# Shaping a nanobody against an NTF2 family protein

A phenylalanine sits in a loop of this target, beside a patch rich in methionines and other aromatic side chains. The target is a nuclear transport factor 2 (NTF2) family protein from a Gammaproteobacteria bacterium, possibly a single domain of it, and the binder is a 116-residue nanobody. Every structure and binding outcome here comes from prediction, and none has been measured.

Target sequence: MSRTSDIAEVRSIIEKYIQGSGTGDAELLRSIFHKDAVMMGAMGDDSMEGTPEPFFKMVDDAPPLLDSGADYLAEIVDIQVFGKAAIATLSEEGFFGMGFVDSFHLLNTDGEWKITSKVFNRD

Starting nanobody: EVKLVESGGGLVQPGGSLRLSCAASGSTFSIVVMGWYRQTPGKQRDLVADIFYNGVTKYGDSVKGRFTISRDNTKNTVYLQMNSLKPEDTAVYYCYGKKLFRKEYWGQGTQVTVSS

A model of the two together, with the target as the first chain:
Amino acid sequence: MSRTSDIAEVRSIIEKYIQGSGTGDAELLRSIFHKDAVMMGAMGDDSMEGTPEPFFKMVDDAPPLLDSGADYLAEIVDIQVFGKAAIATLSEEGFFGMGFVDSFHLLNTDGEWKITSKVFNRD
Amino acid sequence: EVKLVESGGGLVQPGGSLRLSCAASGSTFSIVVMGWYRQTPGKQRDLVADIFYNGVTKYGDSVKGRFTISRDNTKNTVYLQMNSLKPEDTAVYYCYGKKLFRKEYWGQGTQVTVSS
């Protein structure tokens, strides 16, 4: 596998993250996260520590961002691939009126890329 | 910790109006959803209305067109304007708040009674 192909595949995973978040597709989001993934983040003086399940539930329970007229925008800031591991950085605006910077770690297992961790900061 | 305090309940005649308020205090930075559920004895709590930090709203079918939810993010307060009240709106109304990716917080409830 070429490095260019691996970068494109990792980009595709992050684009599915953006799509799932914007359209309210929690099933799509579950499909791109590793079953043992962790999700942690800072929200001012609050923090989140655990799995991505609370994130999936919020996406599933809420009206879809794009259907509700919300201005959800996201931009991939960086992707780096090193063998079967990768990192990516995403900037999000308008996720239920909030902004985030997300850092992802990804792993390729048996030819399939999955997100193994997300660490975020709420703007 | 988040503390939710409801006010504005009471007794009203059919066809009347009430305005409920709920103020959130404590660590409120990440409260993304605020709203109201109601409960009659022996039944589960039913959604009345939700409002998200960005102003998006969701209403229960039985209150659409009669109730209006709004929020003031600078005061961490949610309001429920209840118009055209009916006897079936009689219930304990609970304020709730949900932090981003976390458990819900609930108020103690305020009684609304619609009766002649």

That loop residue is the target's Phe96. Numbering runs sequentially along each chain, without an antibody numbering scheme. Edits are always to the nanobody, and each variant is built from, and compared with, the best design so far.

## The target's loops and the hydrophobic pocket

The first edit is Phe52Leu, in CDR2, where the original ring rests against the target's Ala62, Pro63 and Phe96. It appears detrimental to predicted binding. The variant has no reliable modelled pose, so its contacts are unknown, but leucine may lack the flat face needed to span these loops.

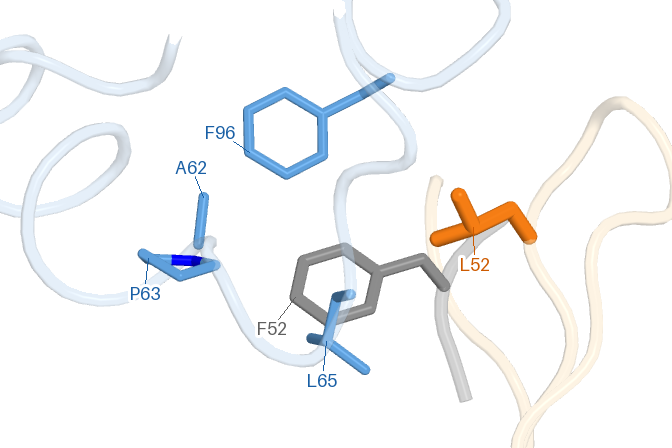
Phe52Leu, with the old side chain in gray, the new one in orange, and the target's Ala62, Pro63, Leu65 and Phe96 in blue. Throughout, dashed lines are the polar contacts of just the one model drawn; the text counts only contacts that most of the models share.

Phe101Trp changes a CDR3 residue nestled among the target's Met39, Met48, Pro54, Phe55, Met58, Phe95 and Phe120. Should it be adopted, the target is expected to be held more weakly. No convincing pose emerges. A pocket that surrounds phenylalanine this closely may have no room for a second, fused ring.

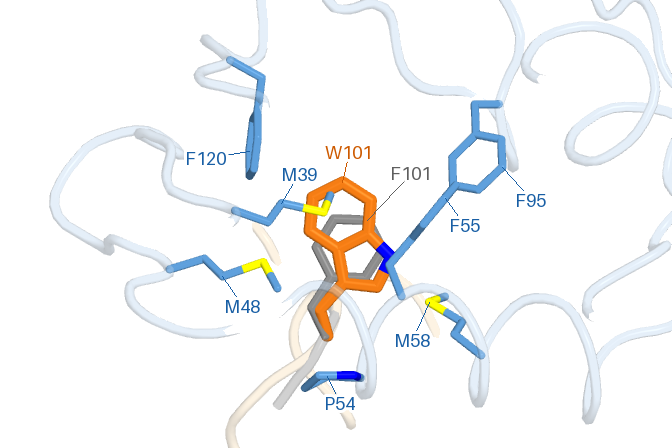
Phe101Trp among the target's Met39, Met48, Pro54, Phe55, Met58, Phe95 and Phe120.

Phe52Ile returns to the ring lying against the target's Ala62, Pro63 and Phe96. The computed binding call is weaker than for the starting design, and again the pose is uncertain. Two aliphatic replacements have now fallen short, suggesting that hydrophobicity alone is not enough here.

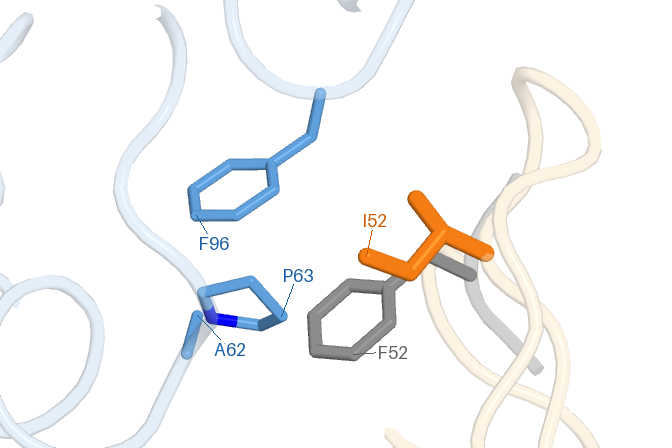
Phe52Ile beside the target's Ala62, Pro63 and Phe96.

Val32Tyr + Val56Gly edits two loops together. In CDR1, Val32 touches the target's Met58 and Met98, while in CDR2, Val56 touches its Pro63 and Ser68. Predicted binding goes up, and the pair is carried forward.

Tyr32 now meets the target's Met58 and Phe96, and Gly56 only grazes Ser68. The nanobody's Tyr53 gains contact with the target's Phe96 and Gly97, and its Lys58 with Pro63, although its Phe101 loses Phe95. More aromatic packing around Phe96 could explain the gain, but neither edit can claim it alone.

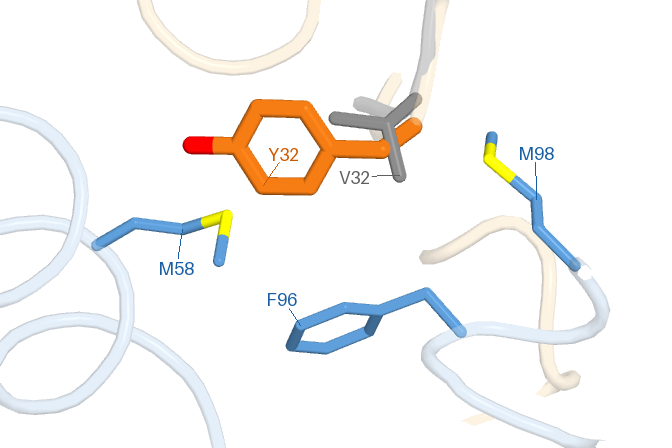
Val32Tyr with the target's Met58, Phe96 and Met98.

## Around Phe96 and across to Asp46

Tyr53Val replaces a CDR2 ring that lies along the target's Phe96, Gly97 and Met98. The verdict is reduced predicted binding. With no dependable pose to inspect, one can only infer that valine is too short to reach this loop.

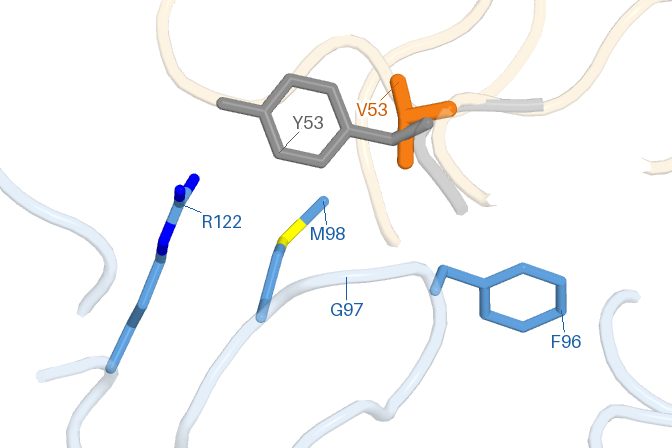
Tyr53Val near the target's Phe96, Gly97, Met98 and Arg122.

In Tyr32Leu + Lys99Glu, the outgoing tyrosine contacts the target's Met58 and Phe96, and the CDR3 lysine forms a salt bridge with its Asp46. The pair appears detrimental to modelled binding and yields no settled pose. Glutamate would put a negative charge near Asp46, and leucine removes an aromatic ring, so either could be responsible.

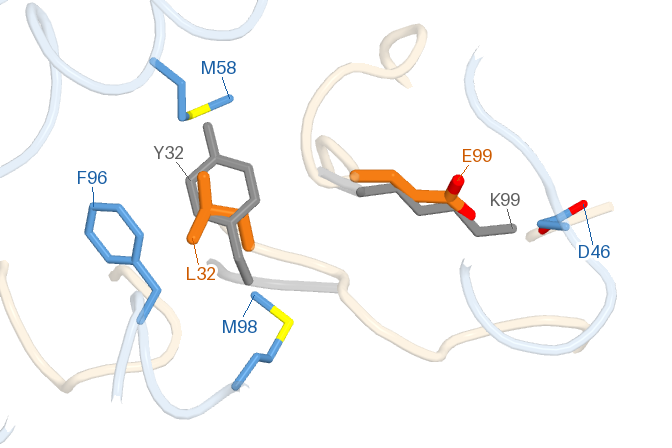
Tyr32Leu + Lys99Glu with the target's Asp46, Met58, Phe96 and Met98.

Phe52Tyr adds a hydroxyl to the ring that meets the target's Ala62, Pro63 and Phe96. With this edit, the target is predicted to be held more tightly, and Tyr52 joins the best design so far. It touches the same residues as before, so the contacts do not explain the gain. Tyrosine does preserve the flat ring that leucine and isoleucine lack, and its polar tip may suit the edge of the interface.

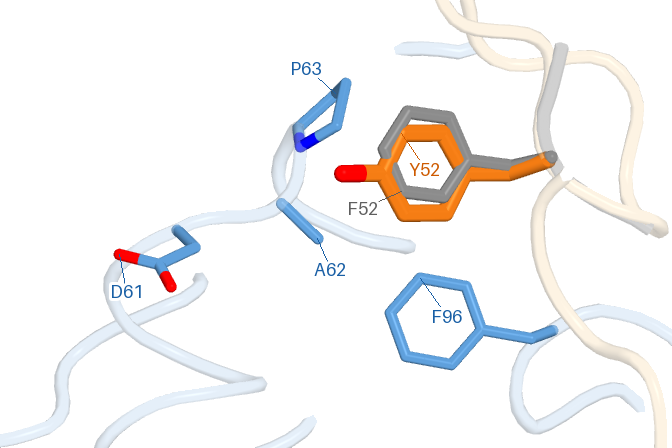
Phe52Tyr beside the target's Asp61, Ala62, Pro63 and Phe96.

## The pocket and its rim

Phe101Met puts a flexible chain where the ring contacts the target's Met39, Met48, Pro54, Phe55, Met58 and Phe120. The predicted call is weakened binding. Methionine keeps Met39, Pro54 and Phe55 but loses the others. Together with the tryptophan result, this suggests a pocket closely matched to phenylalanine in size and shape.

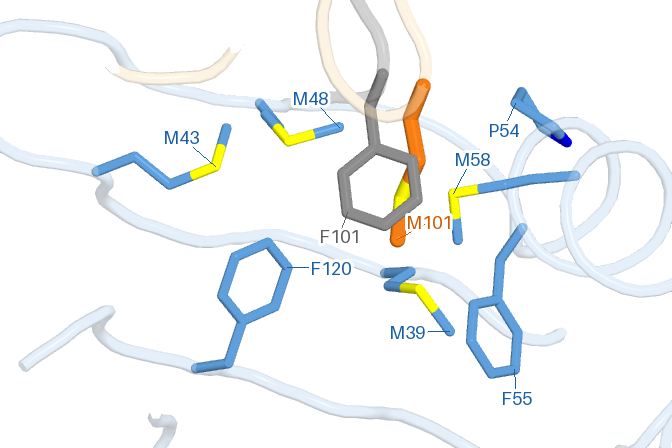
Phe101Met within the target's pocket, including Met39, Met48, Pro54, Phe55, Met58 and Phe120.

Tyr52Met + Lys99His replaces both the ring against the target's Ala62, Pro63 and Phe96 and the charged partner of its Asp46. Predicted binding goes down sharply, with no trustworthy pose. Methionine has no ring, and histidine is shorter than lysine and mostly neutral at physiological pH, so two separate footholds may be lost at once.

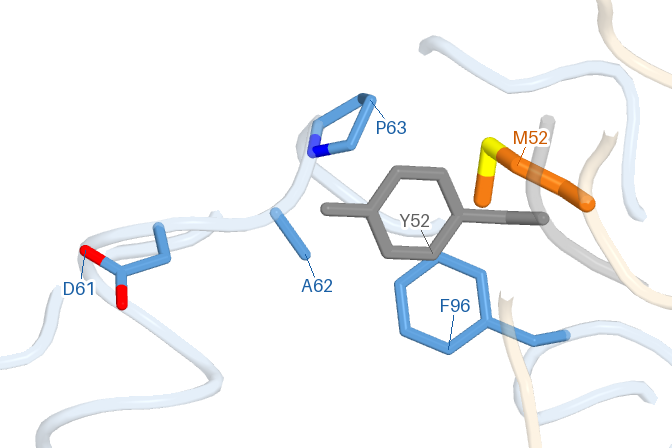
Tyr52Met with the target's Asp61, Ala62, Pro63 and Phe96.

Phe29Leu + Lys58Arg acts on two edges of the interface. In CDR1, Phe29 touches the target's Met43, Gly44 and Arg122, and its backbone hydrogen-bonds to that arginine. In CDR2, Lys58 touches the target's Pro63 and hydrogen-bonds to the backbone of Asp61. The computed verdict is reduced binding.

Arg58 reproduces the lysine's contacts, while Leu29 keeps Arg122 but loses Met43 and Gly44. That lost packing is a possible cause, though the pair does not establish it.

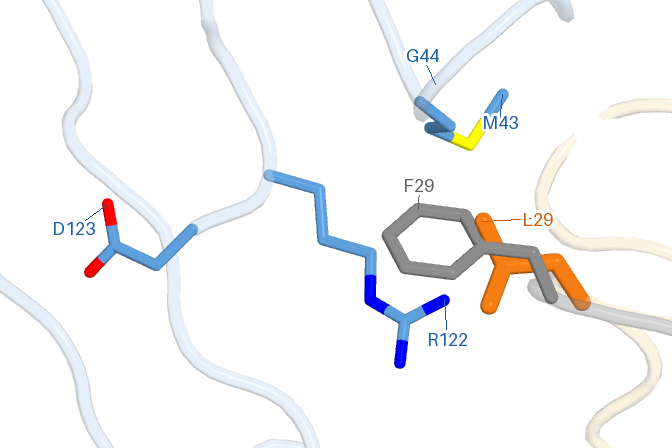
Phe29Leu near the target's Met43, Gly44, Arg122 and Asp123.

Tyr52Ile + Lys99Gln again alters the ring on the target's Ala62, Pro63 and Phe96 along with the salt bridge to its Asp46. The combination appears detrimental to predicted binding. Ile52 keeps Phe96 but trades Ala62 and Pro63 for Ser68, and neutral Gln99 scarcely reaches Asp46.

The neighbors rearrange too. The nanobody's Asn54 loses the target's Phe96, and its Lys58 loses Asp61 and Pro63. New contacts, including a backbone hydrogen bond from its Gly56 to the target's Ser68, apparently do not compensate.

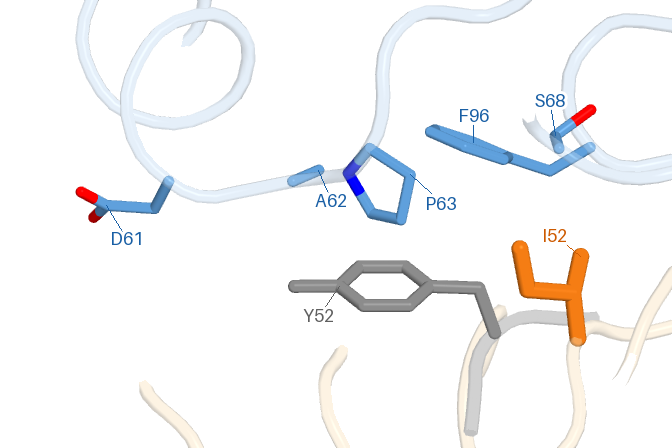
Tyr52Ile with the target's Asp61, Ala62, Pro63, Ser68 and Phe96.

## CDR3 over the methionine patch

Lys99Ser + Leu100Ile changes adjacent residues: the lysine paired with the target's Asp46, and the leucine resting on its Met43, Met98 and Phe100. Should both be adopted, the target is expected to be held far more weakly. The pose is unresolved. Serine cannot form the salt bridge, and isoleucine's branch near the backbone may fit poorly, but their effects cannot be separated.

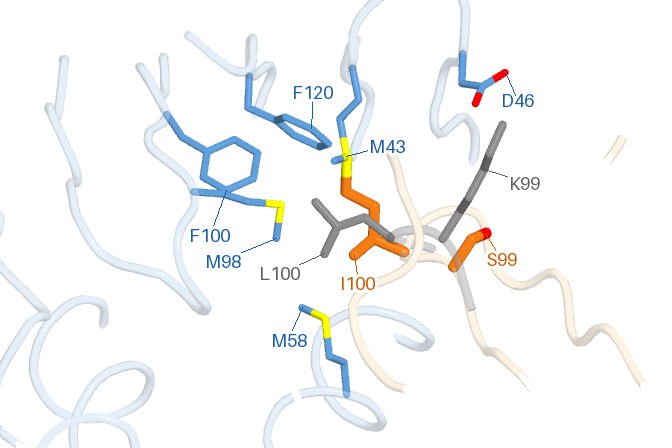
Lys99Ser + Leu100Ile with the target's Met43, Asp46, Met58, Met98, Phe100 and Phe120.

Leu100Met changes only that leucine, with its contacts to the target's Met43, Met98 and Phe100. The modelled binding call is an improvement, and the edit is kept. Met100 retains those partners and adds the target's Met58, Phe95 and Phe96, while the nanobody's Phe101 picks up Met43. A longer, unbranched chain probably follows this uneven surface better, and its polarizable sulfur suits aromatic neighbors.

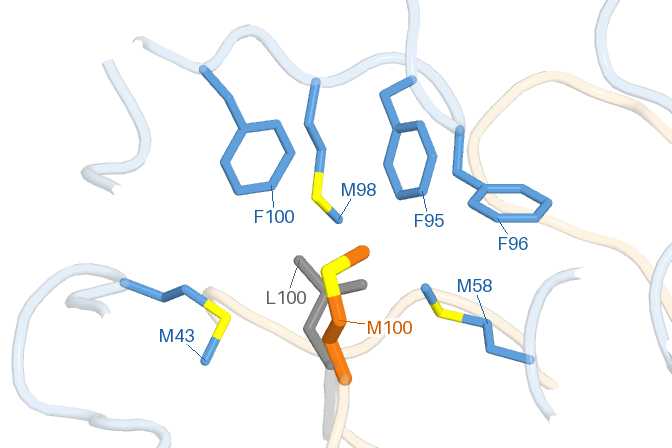
Leu100Met among the target's Met43, Met58, Phe95, Phe96, Met98 and Phe100.

Arg102Gly removes a CDR3 side chain at a position that hydrogen-bonds to the backbone of the target's Ser47. Predicted binding goes up, so Gly102 is carried forward. Glycine makes no lasting contact with the target, leaving the gain unexplained by contacts. It may let the loop seat its neighbors more comfortably.

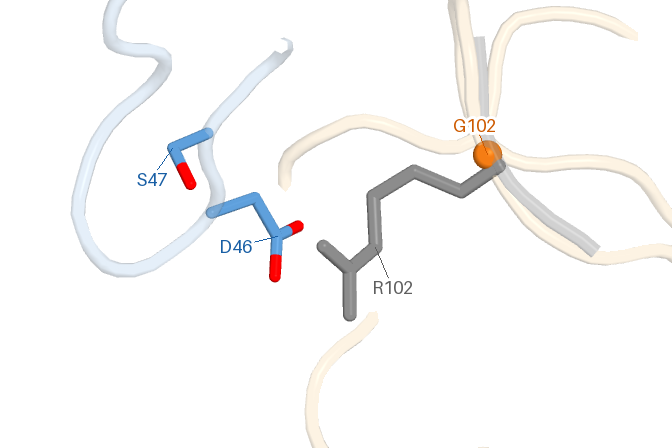
Arg102Gly near the target's Asp46 and Ser47.

## The Arg122 edge and the Phe96 loop

Phe29Ser + Lys58Arg revisits the ring on the target's Met43, Gly44 and Arg122 and the lysine at its Asp61 and Pro63. The verdict is essentially unchanged predicted binding, and the pair is not kept. Ser29 retains only the backbone hydrogen bond to Arg122, the nanobody's Ser30 loses Met43, and Arg58 matches the lysine's contacts.

The ring at position 29 therefore looks dispensable, at least in this design. That casts doubt on lost packing as the explanation for the earlier leucine variant.

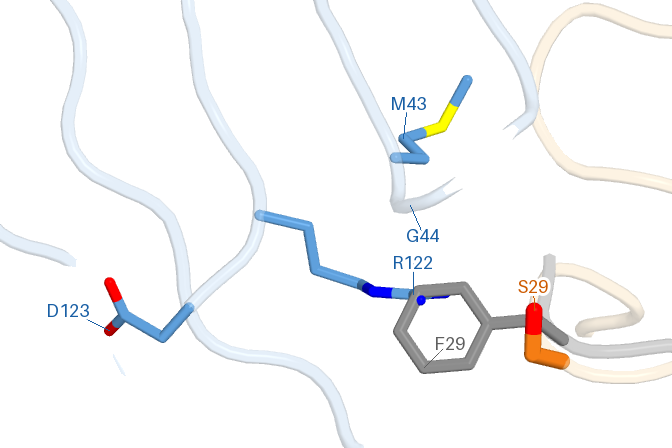
Phe29Ser with the target's Met43, Gly44, Arg122 and Asp123.

Phe29Ser + Tyr53Arg replaces that same ring at the target's Met43, Gly44 and Arg122, this time with the tyrosine that lies on its Phe96 and Gly97. The pair appears beneficial to predicted binding and becomes the best design so far. Ser29 again keeps the backbone bond, and the nanobody's Ser30 again loses Met43.

Arg53 lies against the target's Phe96 and Met98, despite bringing a positive charge close to Arg122. Arginine's long chain and flat end can pack against aromatic rings, offering reach that valine lacks. The previous variant hints that Arg53 contributes, but it is never tried alone.

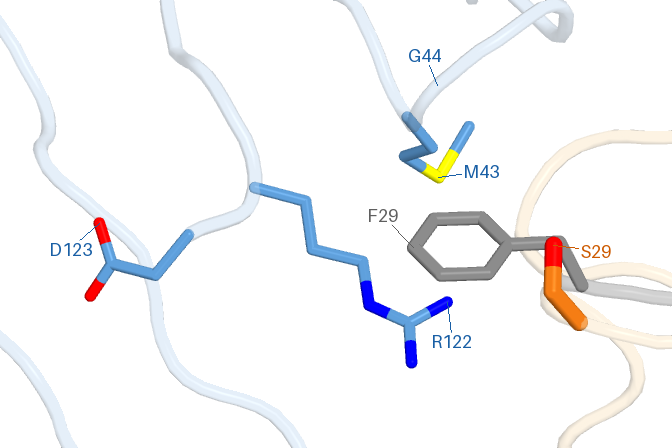
Phe29Ser beside the target's Met43, Gly44, Arg122 and Asp123.

Tyr52Ile + Arg53Tyr swaps out the ring on the target's Ala62, Pro63 and Phe96 and the arginine on its Phe96 and Met98. With both edits, the target is predicted to be held far more weakly. Ile52 touches only Phe96, and Tyr53 only Gly97.

The nanobody's Asn54 loses the target's Phe96 and its Lys58 loses the bond to Asp61, although its Ser30 gains packing on Met43 and Asp46. CDR2 seems to loosen as a whole, consistent with the other isoleucine variants at position 52, though the edit at 53 may share the blame.

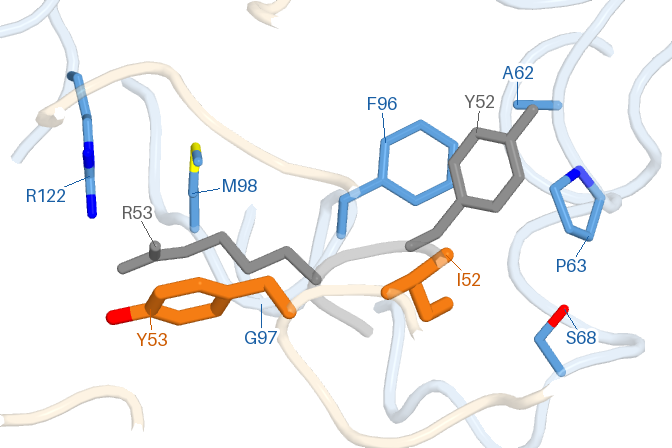
Tyr52Ile + Arg53Tyr with the target's Ala62, Pro63, Ser68, Phe96, Gly97, Met98 and Arg122.

Asn54Val + Met100Ile changes a CDR2 residue touching the target's Phe96 and the methionine spanning its Met43, Met58, Phe95, Phe96, Met98 and Phe100. The computed call is much weaker binding. Val54 keeps Phe96 and adds the target's Ala70, while Ile100 loses only Met43.

Elsewhere, the nanobody's Ser29 and Ser30 form new hydrogen bonds to the target's Arg122, but the backbone bond to it disappears, as does Ser30's bond to Asp46. The nanobody's Arg53 leaves Phe96, and its Phe101 regains Phe95. This reshuffling suggests a less favorable seating, to which either edit could contribute.

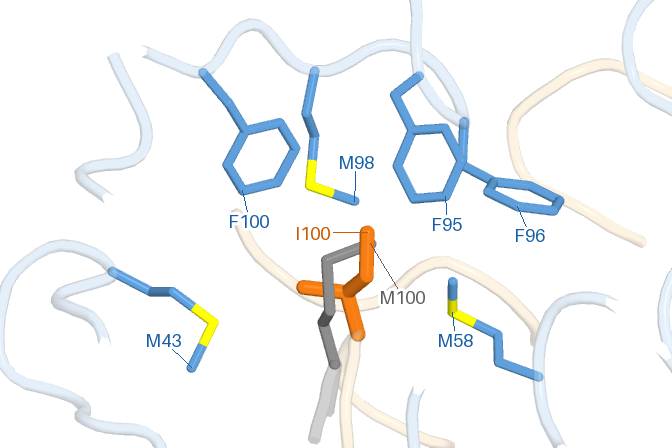
Met100Ile among the target's Met43, Met58, Phe95, Phe96, Met98 and Phe100.

## What this target wants

The best design overall carries Phe29Ser + Val32Tyr + Phe52Tyr + Tyr53Arg + Val56Gly + Leu100Met + Arg102Gly. Its modelled interface is confident, and its predicted binding is far better than that of the starting nanobody.

Final nanobody: EVKLVESGGGLVQPGGSLRLSCAASGSTSSIYVMGWYRQTPGKQRDLVADIYRNGGTKYGDSVKGRFTISRDNTKNTVYLQMNSLKPEDTAVYYCYGKKMFGKEYWGQGTQVTVSS

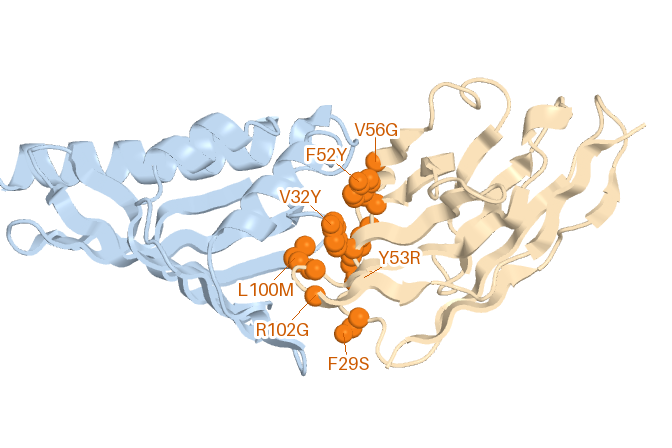
The final complex, with the target in pale blue, the nanobody in pale orange, and side chains that differ from the start as orange spheres.

The predictions favor a hydrophobic CDR3 core, with phenylalanine at nanobody position 101 to fill the pocket and flexible methionine at 100 to cover the adjoining patch. Around the target's Phe96, they favor an aromatic ring at nanobody position 52, preferably tyrosine. Tyrosine at 32, arginine at 53 and glycine at 56 also belong to the favored design, though each arrived with a partner edit.

At the edges, the modelled interface uses the nanobody's Lys99 and Ser30 to engage the target's Asp46, its Lys58 to reach the backbone of Asp61, and the backbone of its residue 29 to hold Arg122. A small side chain is tolerated at 29, and glycine is preferred to arginine at 102.

The predictions argue against aliphatic residues at nanobody position 52, valine at 53, and tryptophan or methionine at 101. They also discourage isoleucine at 100 and giving up the positive charge at 99, with the caution that those changes are only seen in paired edits.